A protein surface that mixes exposed hydrophobic groups with charged ones poses an awkward chemical problem: a binder must shield the former from water without stranding the latter away from a partner. The site considered here, on the head-to-tail stopper from Bacillota, is of this kind, with leucine, alanine and phenylalanine lying among glutamate, lysine and arginine.

The target sequence is: MFGNPYAERKALEATYEDTAVISRPQGVKGPDGFTRTQDVPVYTGIICALSAGSDNSRQTDAQQSLEYDRKLFVQPDKEVRPGDTVTVSRFGRFQLPSPSVQTFEAVGEPLLYQTHREVFLKAVSLA

The starting design is a three-helix minibinder of 63 residues: GINEDMERFKELAKRWKNLSYEEREELARLRDRILSRRKKNPEFQKKLRELLKEVKKLIEKQQ

Predicted complex (target, then binder):
């Protein structure tokens, strides 16, 4: 039956090439009783697709007035939040000899569609 | 146009496991363009669903 959202979600996911780890800053109580912020993985090995990005310039989502570098396509049930660290293994669904790993910060509110979720990403800068 | 993008996506999907790095970059650009054009138009949504069904079959055959 056409219009089946679960079948459509699976069909789009089948085209995804990448995997990712999503980590979130959380307060973690140490053995000394002092709480420190640590990035804690909340999703590991998720199936995703990293957008190609624009030619080499920042992109803007007009609805949010949001600057971003890339988008991440994921299943709709992946609750990625602003501030999450998104570590993408480029083509991680294939066993390539030298996988590329790229790190981003999730920014803004994700867009939710029947077939997927789009998460806005900014590249993590050393400057 | 969009029909050409969908046809090219299918052509790449036929060799999904054996695409070069450059071809995988092309596939990502095609996905971006195809999904950015999703509109309330029911005819476009039907074409997209049909594309995704066909592509899934092509990819699954390659396990």
């Amino acid at each position: 039956m056409f219009g089946n959202p679960y079948a459509e979600r699976k069909a789009l996911e089948a085209t995804y090439e990448d995997t990712a780890v999503i980590s979130r800053p959380q307060g973690v109580k140490g053995p000394d009783g002092f709480t420190r912020t640590q990035d804690v993985p909340v999703y590991t090995g998720i199936i995703c697709a990293l957008s190609a990005g624009s030619d080499n310039s920042r992109q803007t989502d007009a609805q949010q007035s949001l600057e971003y570098d890339r988008k991440l396509f994921v299943q709709p049930d992946k609750e990625v939040r602003p501030g999450d660290t998104v570590t993408v293994s480029r083509f991680g669904r294939f066993q390539l000899p030298s996988p590329s790993v790229q790190t981003f910060e999730a920014v803004g509110e994700p867009l939710l569609y029947q077939t997927h979720r789009e998460v806005f990403l900014k590249a993590v800068s050393l400057a | 146009g969009i029909n050409e993008d969908m046809e090219r996506f299918k052509e790449l999907a036929k060799r999904w496991k054996n695409l070069s790095y450059e071809e995988r970059e092309e596939l990502a650009r095609l996905r971006d363009r195809i999904l950015s054009r999703r509109k309330k138009n029911p005819e476009f949504q039907k074409k997209l669903r049909e594309l995704l069904k066909e592509v899934k079959k092509l990819i699954e055959k390659q396990q």

All structures and binding effects described here, however plausible, are computed rather than measured. Each design makes one or more swaps in the current lead, the best binder so far, and swapped residues always belong to the binder.

The first design, with lysine in place of Arg24, alanine in place of Arg38 and glycine in place of Arg49, is predicted to bind on par with the starting design. On the second helix, Lys24 still rests against target Phe91 and Phe94. The other swaps remove salt bridges to target Glu118 and Glu8, but binder Lys39 takes over the pairing with Glu118, which may cushion the loss. The swaps are not kept.

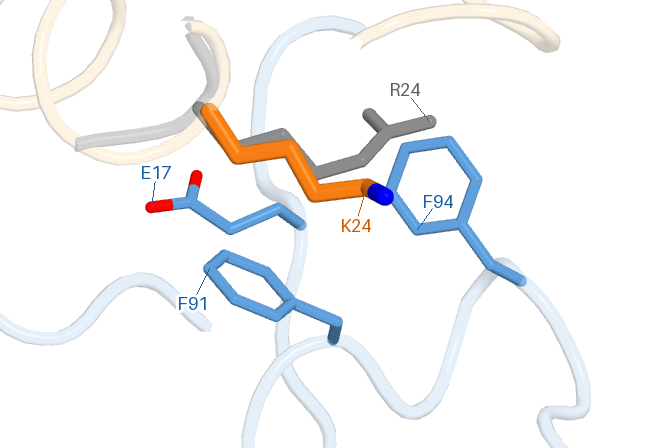
Lysine (orange) in place of Arg24 (gray), with target Glu17, Phe91 and Phe94 in blue. These views use one predicted model apiece and draw its polar contacts as dashes; the text follows the consensus of the predictions, so the two can differ.

With glutamine in place of Arg24 as the only swap, modelled binding drops. Glutamine keeps target Phe91 but loses Phe94, and binder Tyr21 parts from Phe91. A long, positively charged side chain, whether arginine or lysine, probably suits these aromatic rings better than a shorter amide.

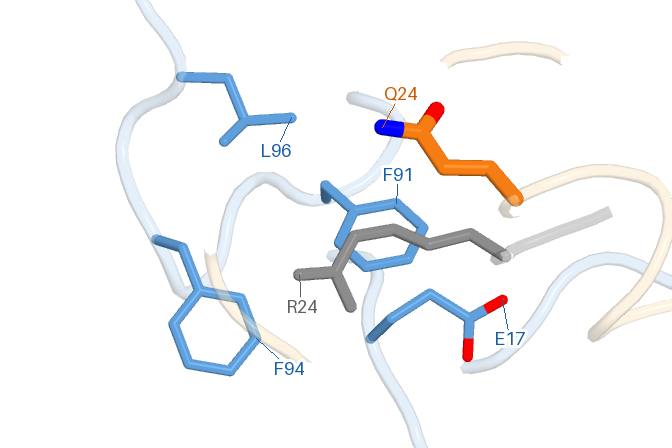
Glutamine in place of Arg24, near target Phe91, Phe94 and Leu96.

Glutamine in place of Glu25, together with lysine in place of Leu35, is predicted to hurt badly. No reliable arrangement of the complex emerges. In the current lead, Glu25 pairs with target Arg90 and Leu35 covers target Leu12 and Phe73, so either removing a salt bridge or pushing a charge into a hydrophobic patch could be responsible.

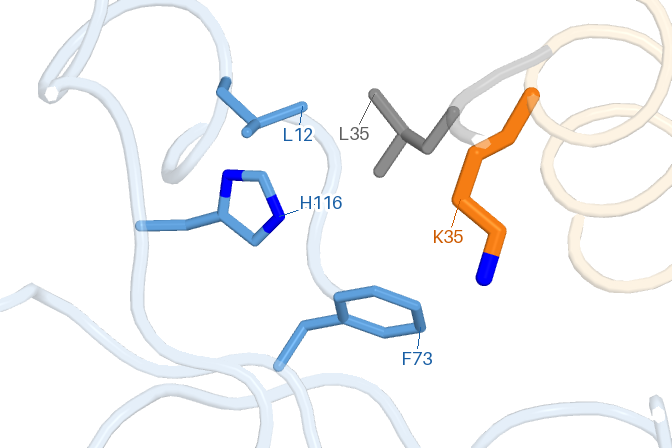
Lysine in place of Leu35, near target Leu12, Phe73 and His116.

A design carrying arginine in place of Gln45 matches the current lead in computed binding. Neither side chain holds a lasting contact with the target from this position on the third helix, and the swap is set aside.

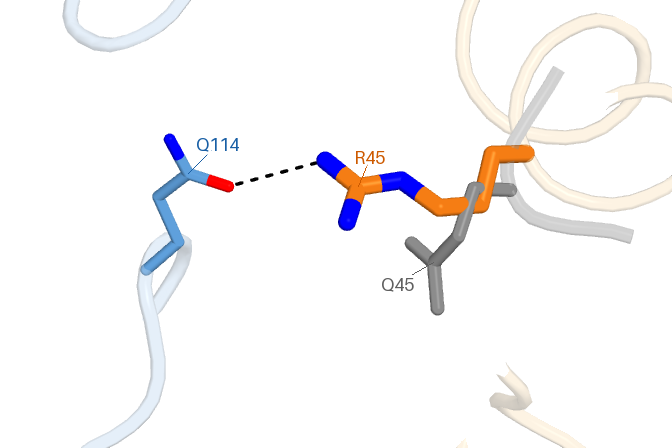
Arginine in place of Gln45, near target Gln114.

For isoleucine in place of both Arg29 and Leu35, with tyrosine in place of Arg49, predicted binding is essentially unchanged. Ile29 still touches target Ala52, while Ile35 keeps target Leu12 but loses Phe73. Tyr49 gives up the salt bridge to target Glu8 and lies against it and Ala7. New polar contacts from binder Lys39 and Gln45 may balance these losses. The starting design remains the current lead.

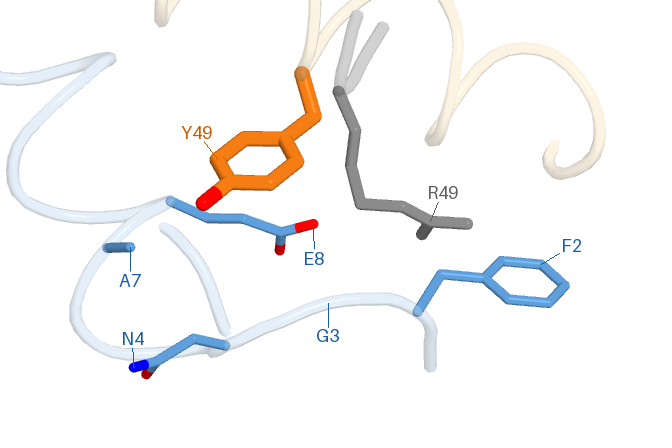
Tyrosine in place of Arg49, near target Ala7 and Glu8.

Valine in place of Trp16, with histidine in place of Val55, sharply diminishes the expected affinity. The binder can no longer be placed with confidence. From the loop after the first helix, Trp16 spans target Thr15, Glu17 and Phe94, a stretch that valine is probably too small to cover. The histidine, on the edge of the interface near Thr15, may share the blame.

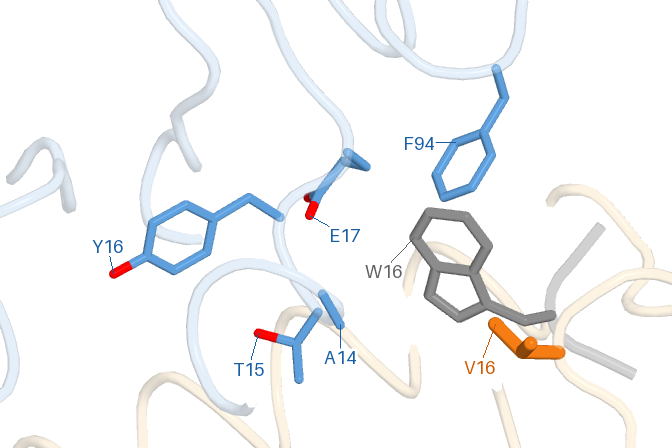
Valine in place of Trp16, near target Thr15, Glu17 and Phe94.

Threonine in place of Glu25, aspartate in place of Arg38 and valine in place of Leu52 make what is predicted to be a poorer binder than the current lead. Val52 preserves the contact with target Leu12, whereas the other swaps remove salt bridges to target Arg90 and Glu118 and a hydrogen bond to Tyr113. These polar losses seem the likelier cause.

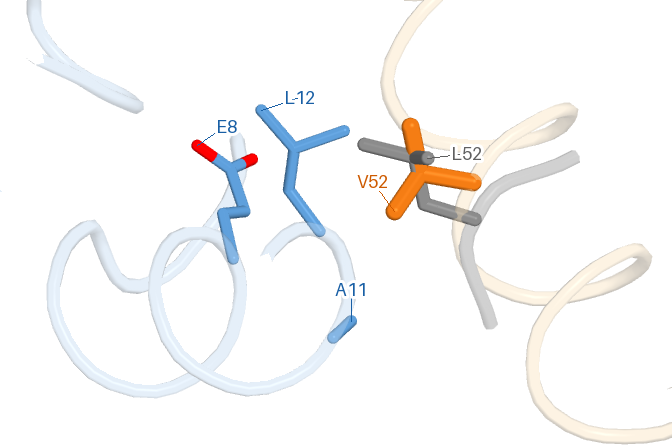
Valine in place of Leu52, near target Ala11 and Leu12.

With methionine in place of Lys17, glutamate in place of Asp32 and asparagine in place of Leu35, modelled binding rises. Met17 settles against target Phe94, which lysine only grazes. Glu32, one methylene longer than aspartate, forms a salt bridge with target Lys71 and touches Phe73. Asn35 gives up target Leu12 but hydrogen-bonds to Glu118. The contributions cannot be separated here, and all three swaps pass into the current lead.

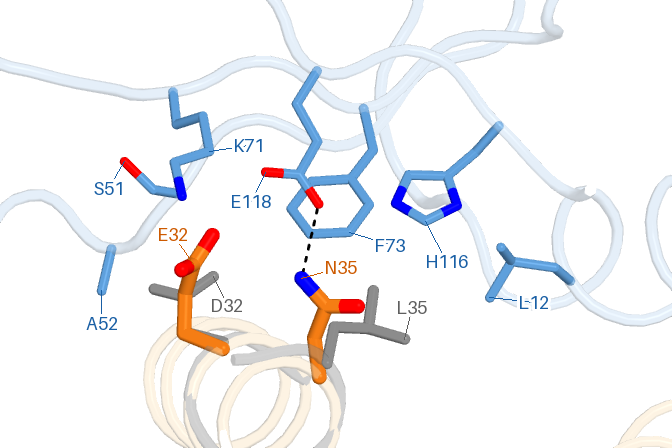
Glutamate in place of Asp32 and asparagine in place of Leu35, near target Leu12, Lys71, Phe73 and Glu118.

Valine in place of Glu32, with alanine in place of Ile59, is predicted to hurt. Val32 still touches target Phe73 but cannot pair with Lys71, and the small Ala59 loses the third helix's contact with target Thr15. Either loss could explain the decline.

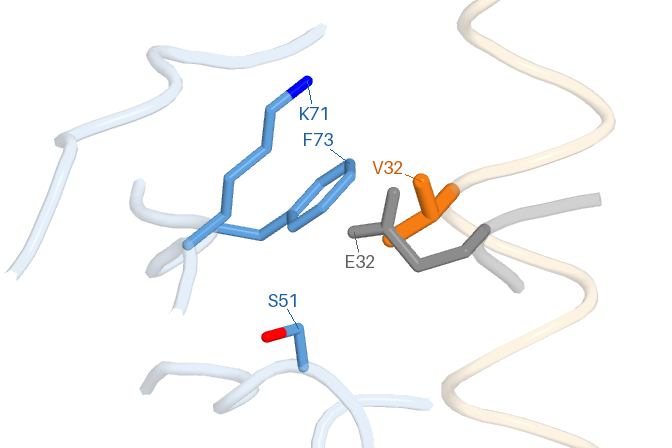
Valine in place of Glu32, near target Ser51, Lys71 and Phe73.

A design carrying isoleucine in place of Tyr21, glutamine in place of Arg31 and proline in place of Arg38 falls far below the current lead in computed binding. Its position on the target is uncertain, so only the old contacts offer clues. Tyr21 lies against target Phe91, and Arg31 hydrogen-bonds to the backbone of target Thr15 while touching Ala49 and Phe73. Shorter side chains may miss these partners, and proline may distort the loop after the second helix.

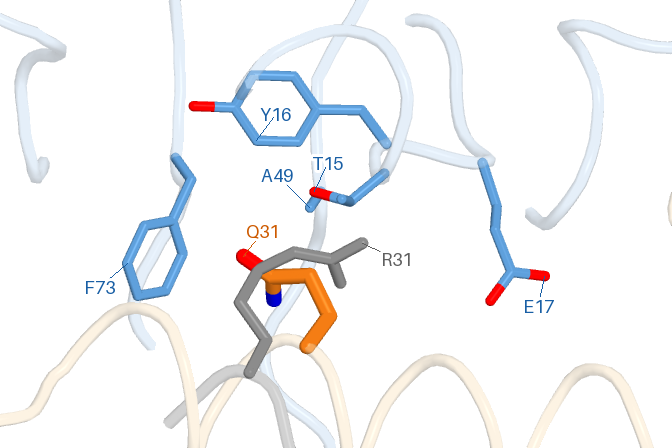
Glutamine in place of Arg31, near target Thr15, Ala49 and Phe73.

For leucine in place of Asn35 and glycine in place of Arg49, predicted binding improves. The restored leucine sits among target Leu12, Phe73 and His116. Covering this patch plausibly outweighs losing both the asparagine's hydrogen bond to target Glu118 and the arginine's salt bridge to target Glu8. This design becomes the current lead.

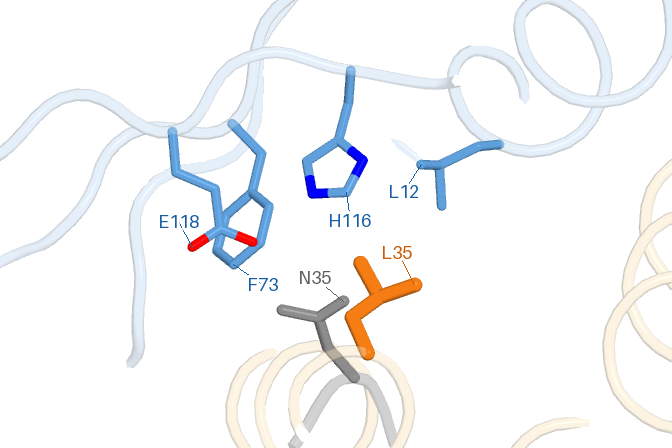
Leucine in place of Asn35, near target Leu12, Phe73, His116 and Glu118.

Glutamine in place of Trp16, methionine in place of Arg24 and tryptophan in place of Leu52 greatly reduce the expected affinity. Gln16 keeps only target Phe94, and Met24 keeps only Phe91, forfeiting the salt bridge that arginine now makes with target Glu17. Trp52 still reaches target Leu12, which points, inconclusively, to the other two swaps.

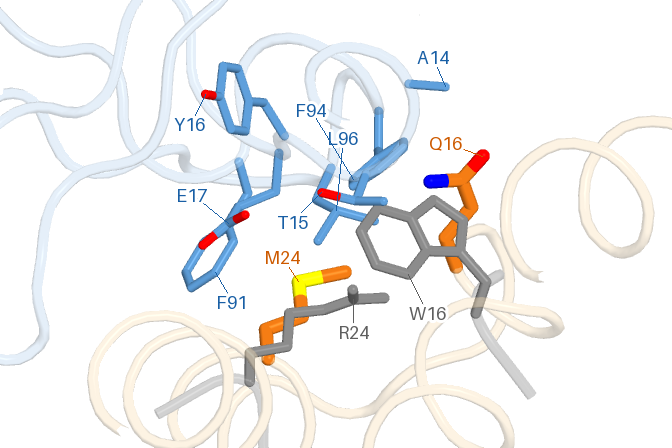
Glutamine in place of Trp16 and methionine in place of Arg24, near target Thr15, Glu17, Phe91 and Phe94.

Alanine in place of Leu27, with arginine in place of Glu32, is predicted to give a far poorer binder than the current lead. Ala27 no longer reaches target Glu17, and binder Arg24 loses its salt bridge to that residue. Arg32 finds a hydrogen bond to target Gln59, but the reversed charge cannot pair with target Lys71 and may be repelled by it.

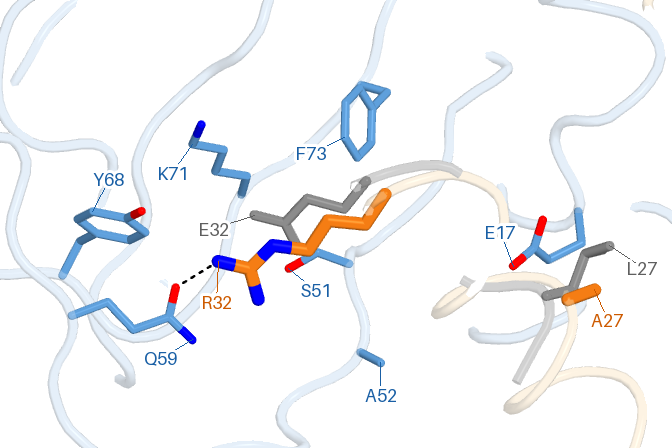
Arginine in place of Glu32 and alanine in place of Leu27, near target Glu17, Gln59, Lys71 and Phe73.

With lysine in place of both Met17 and Arg24, alanine in place of Arg38 and isoleucine in place of Leu58, modelled binding drops steeply. Lys17 only brushes target Phe94, Lys24 lacks the salt bridge to target Glu17, and Ala38 abandons target Glu8 and Thr115. Position 58 makes no lasting contact either way, but binder Glu32 also loses its bridge to target Lys71. The same swaps at 24 and 38 are tolerated in the first design, so their cost may depend on context, or the methionine may matter more.

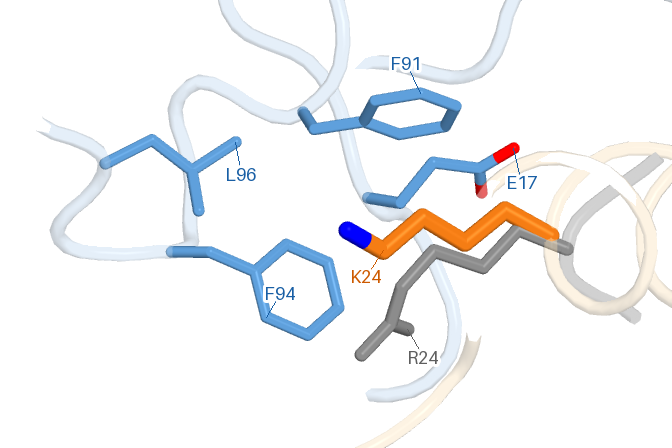
Lysine in place of Arg24, near target Glu17, Phe91, Phe94 and Leu96.

Asparagine in place of Leu35, now on its own, is predicted to hurt. The amide hydrogen-bonds to target His116 and Glu118 but leaves Leu12, suggesting that hydrophobic cover is worth more here than polar contacts. The earlier gain with asparagine therefore probably comes from the swaps that accompany it at 17 and 32.

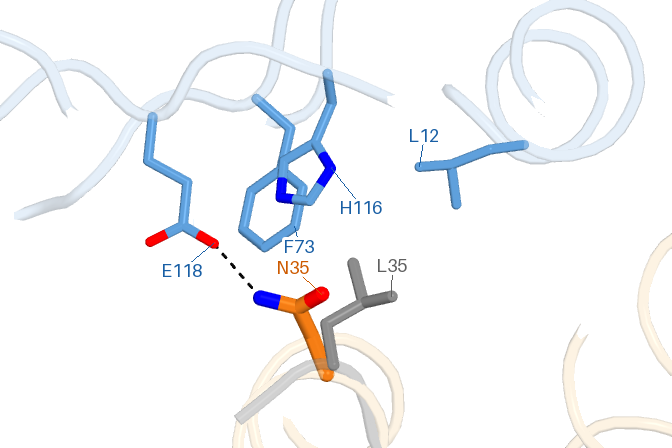
Asparagine in place of Leu35, near target Leu12, Phe73, His116 and Glu118.

A design carrying threonine in place of Phe9 and histidine in place of Trp16 equals the current lead in computed binding. Thr9, on the first helix, loses target Thr15, but His16 lies against both Thr15 and Phe94 and hydrogen-bonds to the threonine's backbone. A smaller aromatic ring thus appears adequate, although neither swap is kept.

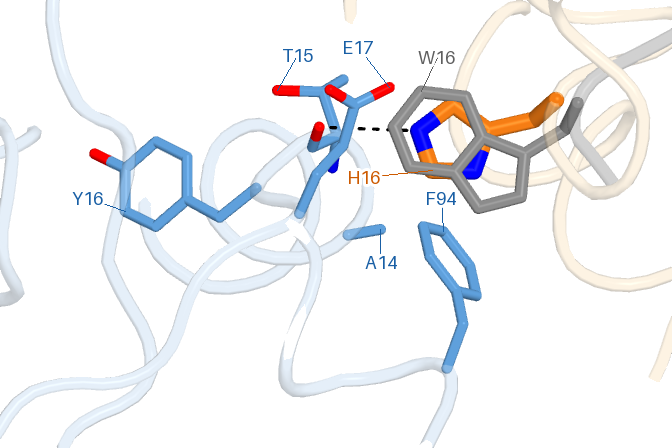
Histidine in place of Trp16, near target Thr15, Glu17 and Phe94.

For arginine in place of Gln45, revisited in this newer background, predicted binding holds steady. The arginine now hydrogen-bonds to target Gln114, but such a peripheral bond may offer little over one to water. The current lead keeps its glutamine.

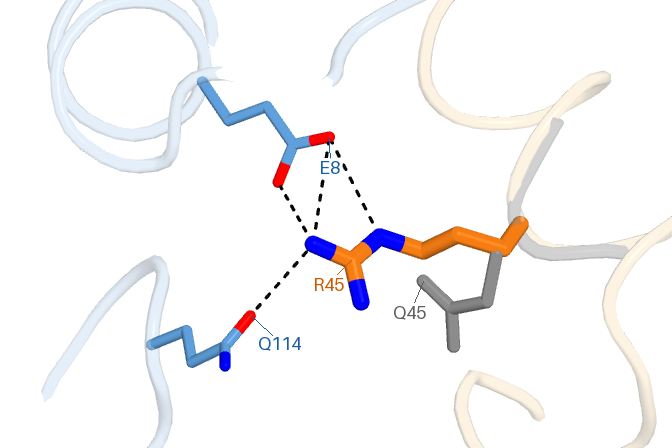
Arginine in place of Gln45, near target Glu8 and Gln114.

Phenylalanine in place of Leu27 enhances the expected affinity. The contact made by this second-helix residue moves from target Glu17 to Thr15, whose methyl group may be a better neighbour for a nonpolar side chain. Nearby, binder Trp16 gains a hydrogen bond to the Thr15 backbone, while binder Arg31 and Lys56 reach target Leu12 and Ala14 respectively, suggesting a closer fit. The swap joins the current lead.

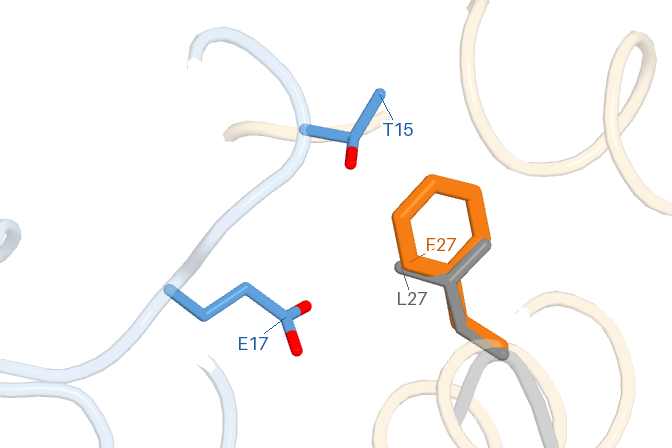
Phenylalanine in place of Leu27, near target Thr15 and Glu17.

Serine in place of Ile2, tyrosine in place of Trp16, isoleucine in place of Lys53 and phenylalanine in place of Leu58 are predicted to make a better binder than the current lead. Tyr16 retains target Thr15, including the backbone hydrogen bond, and Phe94. Ile53 adds a nonpolar contact with target Ala7, while positions 2 and 58 stay clear of the target. Binder Arg24 shifts from target Glu17 and Phe94 to Pro97, and binder Gln63 meets Phe94. No single swap can be credited, and all four are kept.

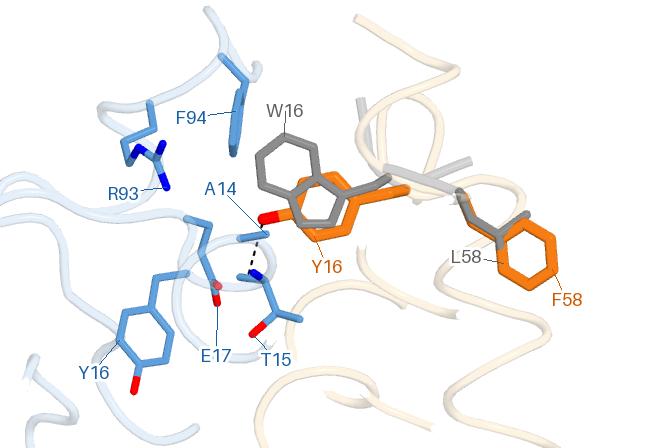
Tyrosine in place of Trp16 and phenylalanine in place of Leu58, shown with target Thr15, Glu17 and Phe94.

This last design is the best overall, with a confidently modelled interface and predicted binding far better than at the start. Its sequence is: GSNEDMERFKELAKRYMNLSYEEREEFARLRERILSRRKKNPEFQKKLGELLIEVKKFIEKQQ

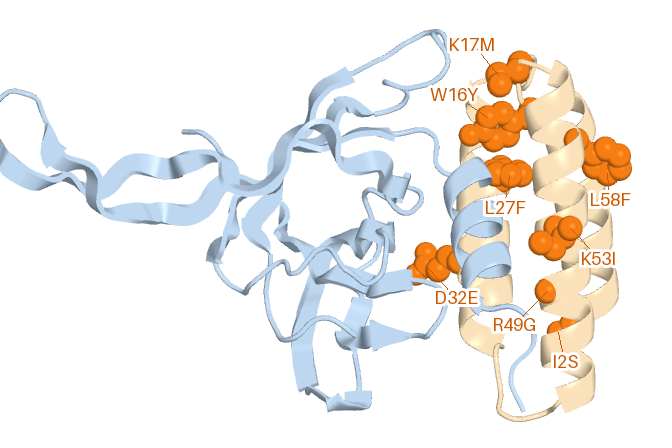
The final complex, with the target in pale blue, the binder in pale orange and the side chains that differ from the start as orange spheres.

Taken together, the predictions favor a binder that covers the target's hydrophobic patches and answers the charges beside them, chiefly from its second helix and the preceding loop. Single swaps give the clearest evidence: leucine at binder position 35 against target Leu12 and Phe73, phenylalanine at 27 against target Thr15, and arginine at 24 beside target Phe91. Combined swaps suggest an aromatic ring at 16 spanning target Thr15 and Phe94, methionine at 17 on Phe94, and glutamates at 32 and 25 facing target Lys71 and Arg90. Binder Tyr21, Arg31 and Ile59 also seem worth keeping, although none is tested alone, whereas the polar contacts from positions 45 and 49 appear dispensable. The predictions disfavor a polar or charged residue at 35, loss or reversal of the negative charge at 32, a neutral side chain at 24 and a non-aromatic one at 16.